User: The target is tRNA (N6-threonylcarbamoyladenosine(37)-N6)-methyltransferase TrmO: MSISFKAIGTIHTPYFDLNTPHQPLPDAPGDFWIALNPDYASALETLQTFNYIYILYYLDQATPSTEMLTRTPWAPELEIGLFASRSPQRPNPIGLSIVKLKEIQGNELVISGIDAYNGTPLLDIKPYMYFLDSKEDANNGWFDTLPDKEHTMAHALGLSHDHNATQGHENVHKHQHDDHDHDHGHVHNHNHSNHSHEHND

The starting nanobody, numbered sequentially along its chain: QVQLVESGGGLVQPRGSLRLSCAASGFNVKDYTTSWYRQAPGKEREMVSTISRRDGSTNYSDSVKGRFTISRDNAKNTVYLHMNSLKPEDTAVYYCNARNKNERPWGQGTQVTVSS

This is the structural model for those sequences.
Amino acid sequence: MSISFKAIGTIHTPYFDLNTPHQPLPDAPGDFWIALNPDYASALETLQTFNYIYILYYLDQATPSTEMLTRTPWAPELEIGLFASRSPQRPNPIGLSIVKLKEIQGNELVISGIDAYNGTPLLDIKPYMYFLDSKEDANNGWFDTLPDKEHTMAHALGLSHDHNATQGHENVHKHQHDDHDHDHGHVHNHNHSNHSHEHND
Amino acid sequence: QVQLVESGGGLVQPRGSLRLSCAASGFNVKDYTTSWYRQAPGKEREMVSTISRRDGSTNYSDSVKGRFTISRDNAKNTVYLHMNSLKPEDTAVYYCNARNKNERPWGQGTQVTVSS
């Protein structure tokens, strides 16, 4: 059975060049915003009362995959089921992110960072409802078995510069460097940097 | 201090054209996303077009796409709505708004009447 969606808007990020790496940084610097099709602008009513929202988007640059097993950059030595991963190479490359909603201006939503290319089609918006959506007993499945998980977690949260381009290391390569510096809050990089790009108003 | 003034409305024949102007004072239009809205009698105010402060990109409701064009002239500090192929359904008071936060108020607008 075939189904189709319509884009309701466009996601804008600083990531224009397909050759420029972008990383999943929750507090990434730069402008991140959604332009909603005006036909849907009135549906934003009341959304400003939430501080976090889900966005669903189509990863239109991803190559669909028929492989049911995959390896992730987080655990290159471990083969896992495709649905136990967040790989964009999947039958339906739907992106899912929880982002901070910073501001609504007409048809535009200013949000926290995501690792999508500029121009990514938006499929849907939903509020994050803390009492329904938070799961205090959740785990990280196979990720919790990784020997370097603290290092990988720091990278995924944007707490270590060593993994972006300068070191050439895989993000699960060794503990000693990042466990030492980044676990406690030695985050004098992205998370401490208040280079708010909203400042260009 | 900060103002947006709509002008350029009038009575026009079907399939005719009009250009609406949204003149800004007290701020630069390039620094704000500007939107055109319209409200027909007995109907809700609806957004019909936007031009983004961030990259100058434009967006249109389906009802006007292909017929209306929004543009910005930074030197004149003015945003325009070029309306072509006008239909009686386009009859409304047209408003512009430029907001960076949850601000209003609405101005008086400019009446566009397309004869039936």

All structures and binding effects here are computed, not measured.

What do the binder edits R53N and N102V do?

Reply: Arg53 in CDR2 grazes target Gln105, and Asn102 in CDR3 grazes target Gln48. The design is predicted to bind worse, so the start remains the parent. No reliable pose emerges, and such faint contacts leave the loss unexplained.

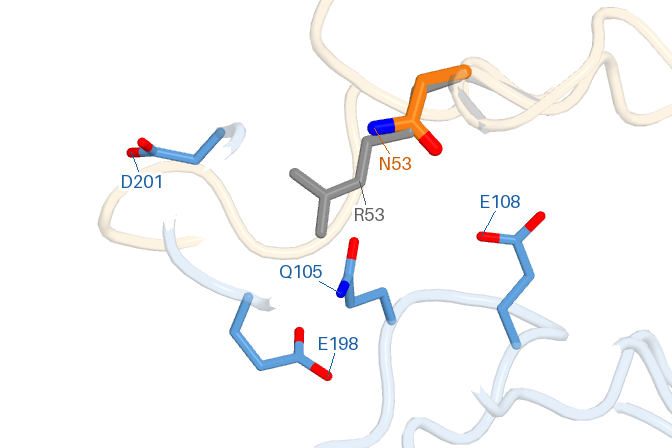
R53N is shown near target Gln105 and Glu108, with the old side chain gray, the new one orange and target residues blue. Dashes in these pictures mark polar contacts in a single prediction; the discussion ignores those that don't recur across predictions.

User: What about R54H and N59S, both in CDR2?

Reply: Arg54 forms a salt bridge with target Asp31 and rests against target Trp33, while Asn59 touches target Pro38. The design ranks higher and becomes the parent. His54 keeps the tryptophan contact without the bridge, Ser59 still meets the proline, and binder Tyr32 reaches target Gln105. Histidine's ring may suit the tryptophan, though either edit could be responsible.

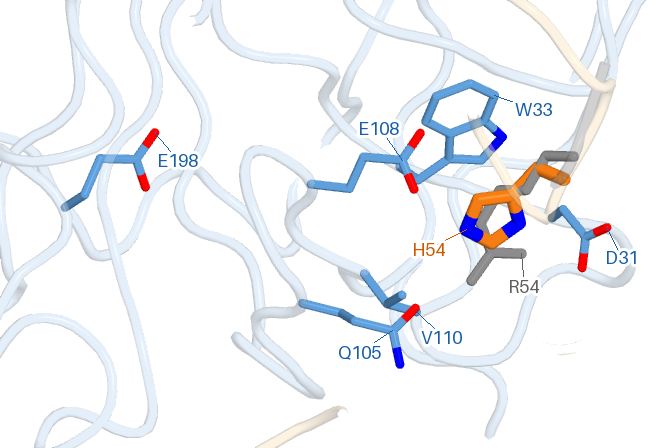
R54H is shown with target Asp31, Trp33 and Glu108.

User: And H54L with N100Q?

Reply: His54 lies against target Trp33, and Asn100 in CDR3 brushes target Ile104. This design scores far below the parent and cannot be placed reliably. Leucine may be a poor substitute for a flat, polar ring, but its effect is not isolated.

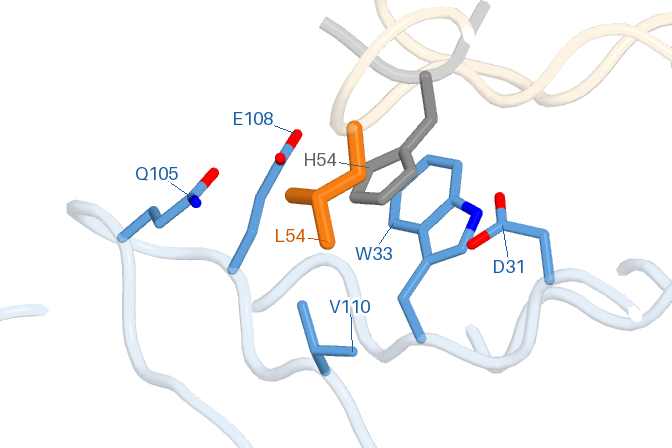
H54L is shown with target Asp31, Trp33 and Glu108.

User: What does T33I do alone?

Reply: Binder Thr33 in CDR1 sits against target Glu108, hydrogen bonds to it, and makes a backbone hydrogen bond with target Gln105. The edit is predicted to impair binding severely, leaving no dependable pose. Isoleucine keeps the branching but replaces the hydroxyl with a larger, nonpolar group, probably depriving the glutamate of a partner.

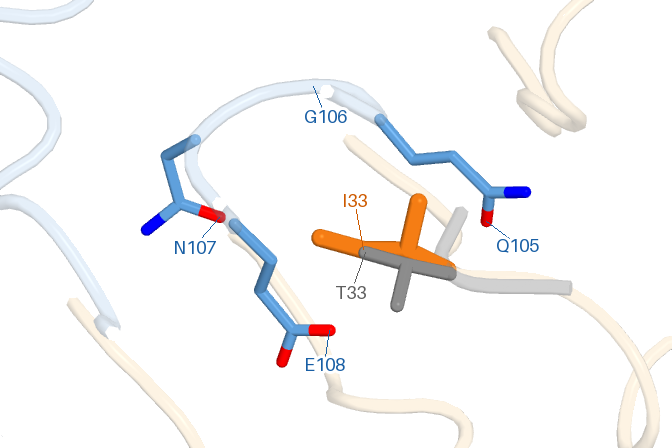
T33I is shown beside target Gln105, Gly106, Asn107 and Glu108.

User: How does R99N in CDR3 fare?

Reply: Arg99 only skims target Gln105. The design comes out ahead in the prediction and is the new parent. Asn99 settles against target Gln105 and Gly106, suggesting that a short amide fits here better than a long, charged chain. Binder Arg53 also gains packing against Gln105 as binder Tyr32 loses it, and binder Ser59 gains a hydrogen bond to target Asn107.

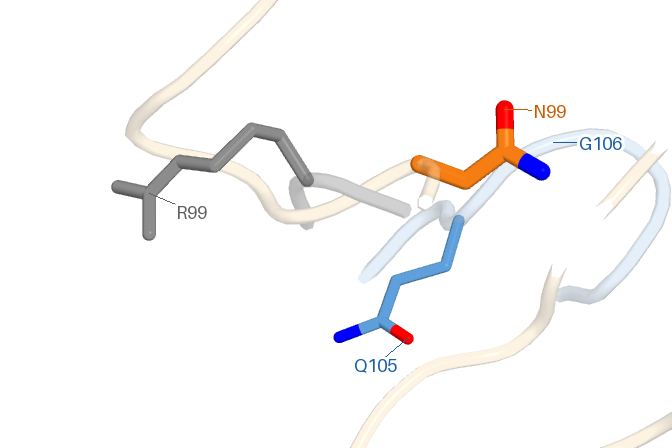
R99N is shown beside target Gln105 and Gly106.

User: What happens with T33H and S59K?

Reply: Thr33 hydrogen bonds to target Glu108, while Ser59 touches target Pro38 and bonds to target Asn107. The design ranks far lower, with no trustworthy pose. Both edits put larger side chains where hydroxyls make close bonds, so crowding at either site is plausible.

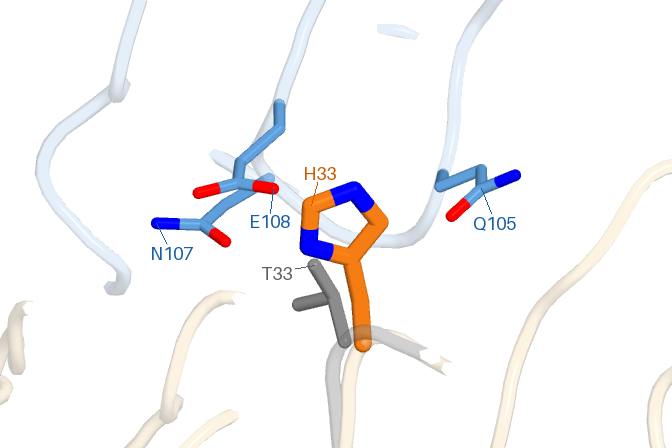
T33H is shown near target Gln105, Asn107 and Glu108.

User: And S52G with N99G?

Reply: Ser52 in CDR2 hydrogen bonds to target Glu108, and Asn99 lies against target Gln105 and Gly106. The design is predicted to bind worse. Both glycines make only glancing contact, although binder Thr33 gains packing against Gln105. Removing the side chains probably leaves the interface underfilled and the loops more mobile.

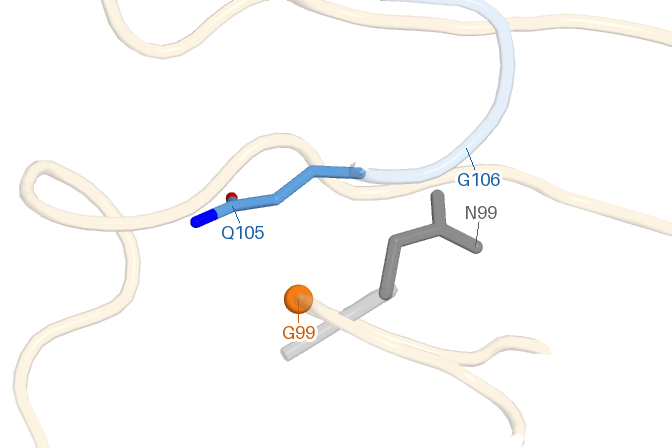
N99G is shown beside target Gln105 and Gly106.

User: What does D55Y do?

Reply: Asp55 in CDR2 rests against target Trp33. The design falls far behind in the prediction, and its pose is uncertain. An aromatic ring might seem a natural partner for tryptophan, but this position may need aspartate's compact shape or its charge.

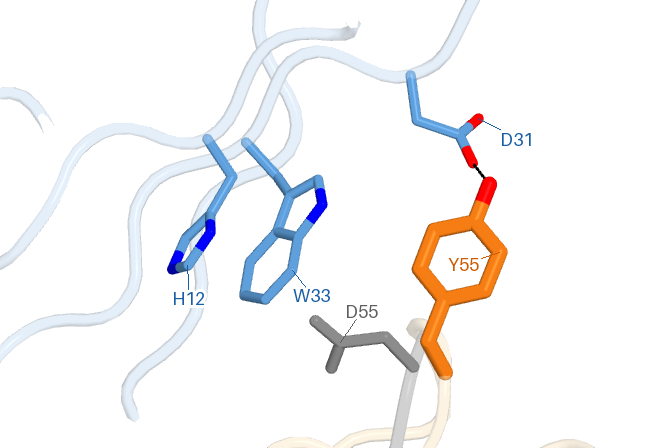
D55Y is shown with target His12, Asp31 and Trp33.

User: What about R53G?

Reply: In this parent, Arg53 forms a salt bridge with target Glu103, and both touches and hydrogen bonds to target Gln105. The design is predicted to bind much worse and has no convincing pose. Glycine can make none of those side-chain contacts and may also loosen CDR2.

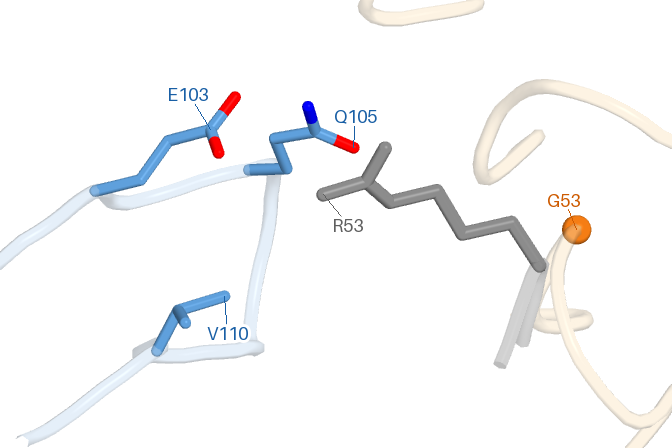
R53G is shown near target Glu103, Gln105 and Val110.

User: How do T33S and D55S compare with the parent?

Reply: Thr33 touches and bonds to target Glu108, and Asp55 meets target Trp33. The design scores below the parent. Ser33 keeps the hydrogen bond but loses the packing, and Ser55 hardly reaches the tryptophan. Binder Arg53 loses its bridge to target Glu103 and its packing against target Gln105, while framework Asp62 gains a hydrogen bond to target Asn37. Threonine's methyl group may matter alongside its hydroxyl, though D55S could also explain the drop.

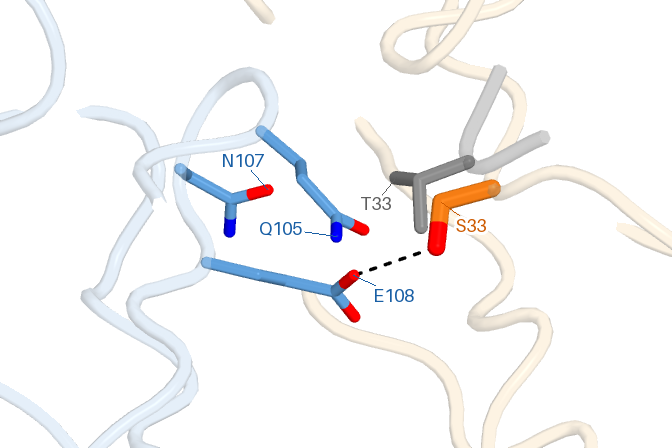
T33S is shown beside target Gln105, Asn107 and Glu108.

User: And D55G with N99H?

Reply: Asp55 contacts target Trp33, and Asn99 contacts target Gln105 and Gly106. Together the edits are predicted to impair binding sharply. No reliable pose shows why, but glycine removes a contacting side chain and histidine may be too bulky.

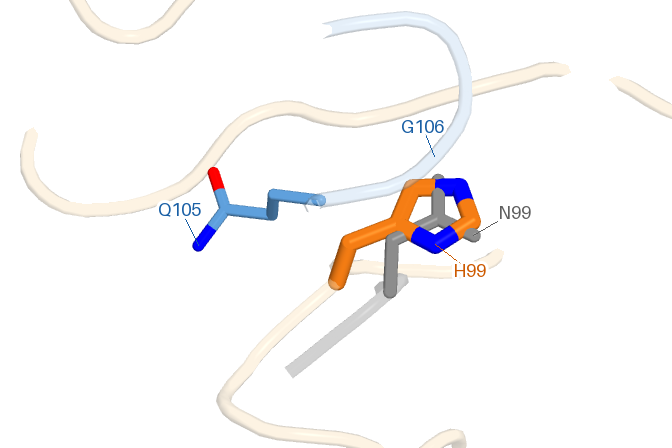
N99H is shown beside target Gln105 and Gly106.

User: What if S52A accompanies N99G?

Reply: Ser52 bonds to target Glu108, while Asn99 rests against target Gln105 and Gly106. The design ranks lower. Ala52 and Gly99 merely brush those partners, and binder Arg53 loses its packing against Gln105. Lost contact is again the likely cause, but since this design and the S52G one share N99G, neither isolates position 52.

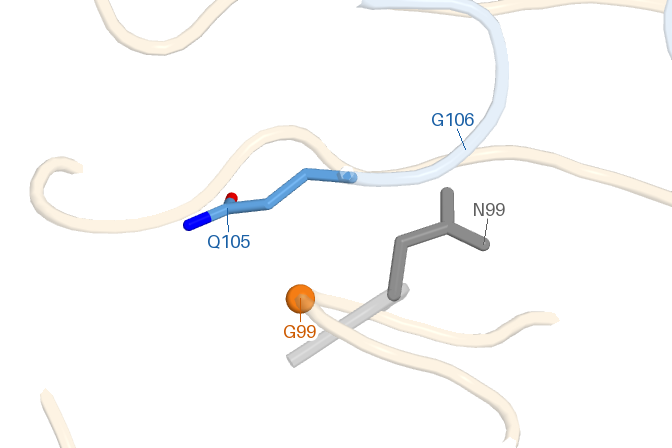
N99G is shown with target Gln105 and Gly106.

User: What does N28T in CDR1 do?

Reply: Asn28 has no lasting contact with the target. The design ranks about level with the parent, which is kept. Thr28 makes no steady contact either, which probably explains the tie. Packing against target Gln105 shifts from binder Asn99 to binder Asn100.

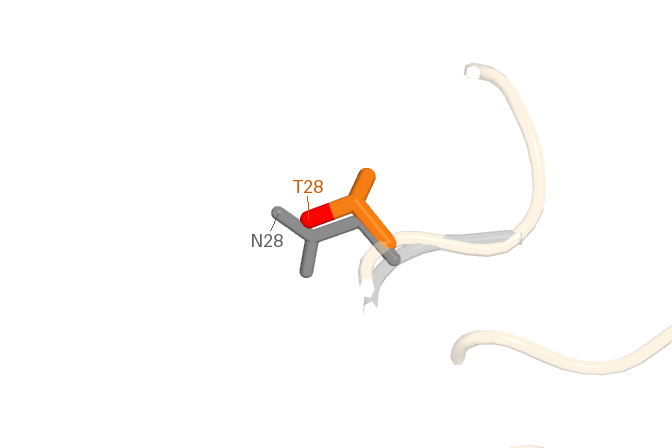
N28T is shown with no target residue close enough to draw.

User: What about H54R with N99T?

Reply: His54 touches target Trp33, and Asn99 touches target Gln105 and Gly106. The design scores far below the parent. Arg54 keeps the tryptophan contact and adds a hydrogen bond to Gln105 and a salt bridge to target Glu108. Binder Lys101 and Arg104 also gain contacts. However, Thr99 scarcely reaches its partners, binder Thr50 loses its bond to target Asn107, and binder Arg53 loses its bridge to target Glu103 and its packing against Gln105. The gains apparently cannot offset those losses.

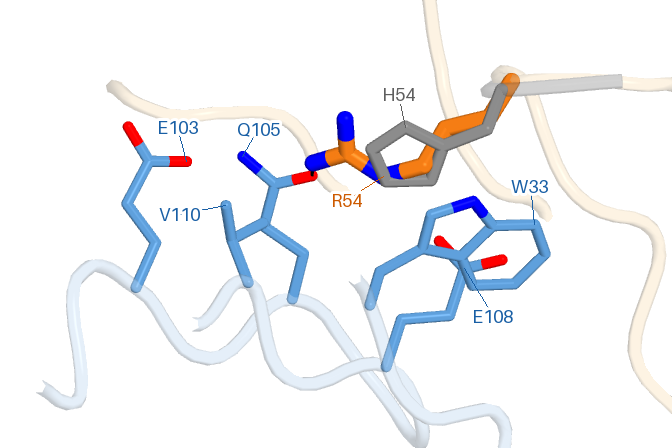
H54R is shown with target Trp33, Gln105 and Glu108.

User: And S52G with N99D?

Reply: Ser52 bonds to target Glu108, and Asn99 sits against target Gln105 and Gly106. The design is predicted to bind far worse. The nanobody adopts a different pose, with Gly52 grazing target Asp31 and Asp99 hydrogen bonding to target His12 and Asn118. Losing a hydroxyl while adding negative charge near an acidic surface may disfavor the parent's arrangement.

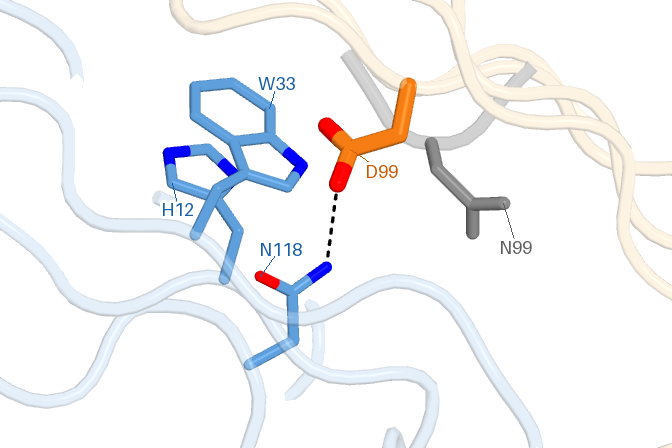
N99D is shown with target His12, Trp33 and Asn118.

User: How do S52Y and R104K fare?

Reply: Ser52 hydrogen bonds to target Glu108, while binder Arg104 in CDR3 has no steady contact. The pair is predicted to improve binding, and this design becomes the parent. Tyr52 spreads across target Trp33, Ala35, Asn107 and Glu108, hydrogen bonding to Asn107. Glu108 now takes a salt bridge from binder Arg53 and a hydrogen bond from binder His54. Arg53 loses its packing against target Gln105, and binder Ser59 its bond to Asn107. Since Lys104 makes no steady contact, the tyrosine's broad coverage is the likelier cause, though no design separates the edits.

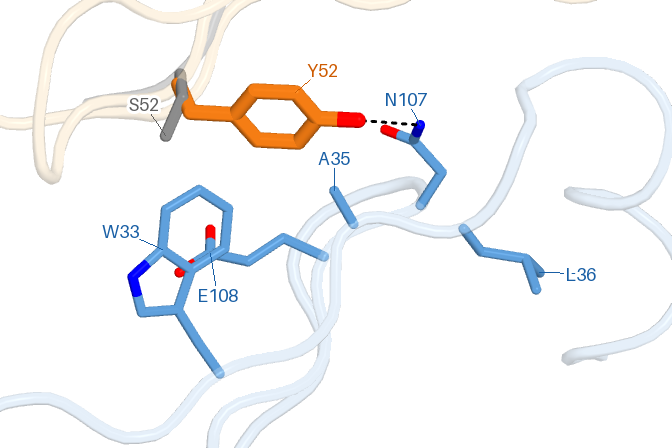
S52Y is shown with target Trp33, Ala35, Asn107 and Glu108.

User: What happens with S57P and K101Y?

Reply: Ser57 in CDR2 skims target His12 and Trp33, and Lys101 in CDR3 lies against target Glu103. The design ranks far lower and lacks a dependable pose. Proline may distort CDR2, or tyrosine may forfeit a helpful positive charge beside the glutamate.

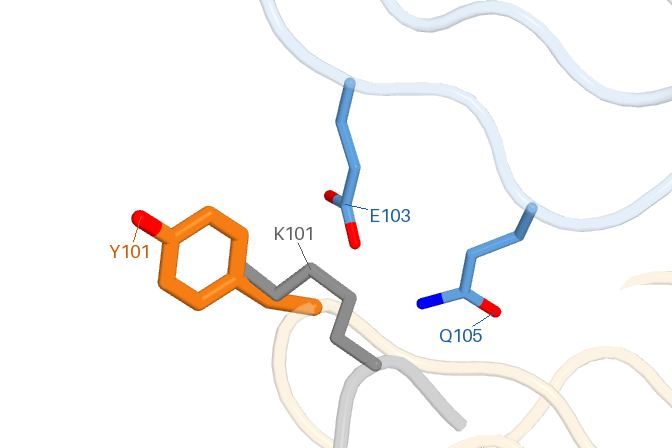
K101Y is shown near target Glu103 and Gln105.

User: Which design is best overall, and what does this target want?

Reply: The best carries S52Y, R54H, N59S, R99N and R104K. It is predicted to bind far better than the start, with a confidently modelled interface.

Its sequence: QVQLVESGGGLVQPRGSLRLSCAASGFNVKDYTTSWYRQAPGKEREMVSTIYRHDGSTSYSDSVKGRFTISRDNAKNTVYLHMNSLKPEDTAVYYCNANNKNEKPWGQGTQVTVSS

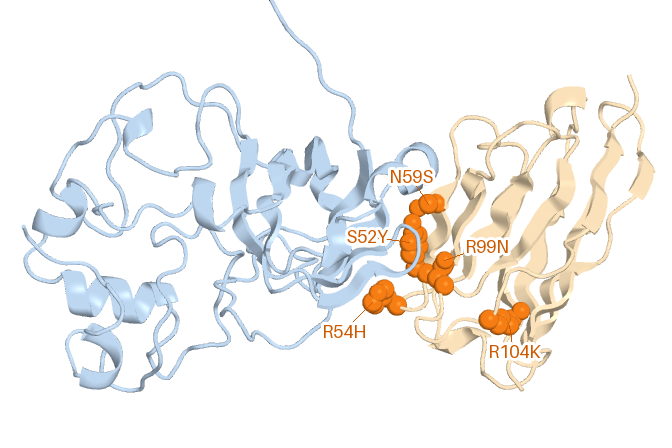
The final complex is shown with the target pale blue, the binder pale orange and side chains that differ from the start as orange spheres.

The predictions favor a binder that surrounds target Glu108 with hydrogen bond donors and positive charge while covering target Trp33. On the binder, that means a small, branched hydroxyl side chain at Thr33, a broad aromatic donor at Tyr52, a long cation at Arg53 bridging target Glu103 and Glu108, a polar ring at His54, and compact Asp55. A short, neutral amide at binder position 99 suits target Gln105 and Gly106. Binder Met47, Thr50, Ser59 and Asp62 extend the interface around target Pro38, Asp39 and Asn107, while binder Lys101 meets Glu103.

The predictions disfavor isoleucine at binder position 33, glycine at 53 and tyrosine at 55. Less certainly, because those edits come in pairs, they also disfavor shrinking position 52, putting leucine or arginine at 54, and replacing Asn99 with glycine, threonine, histidine or aspartate.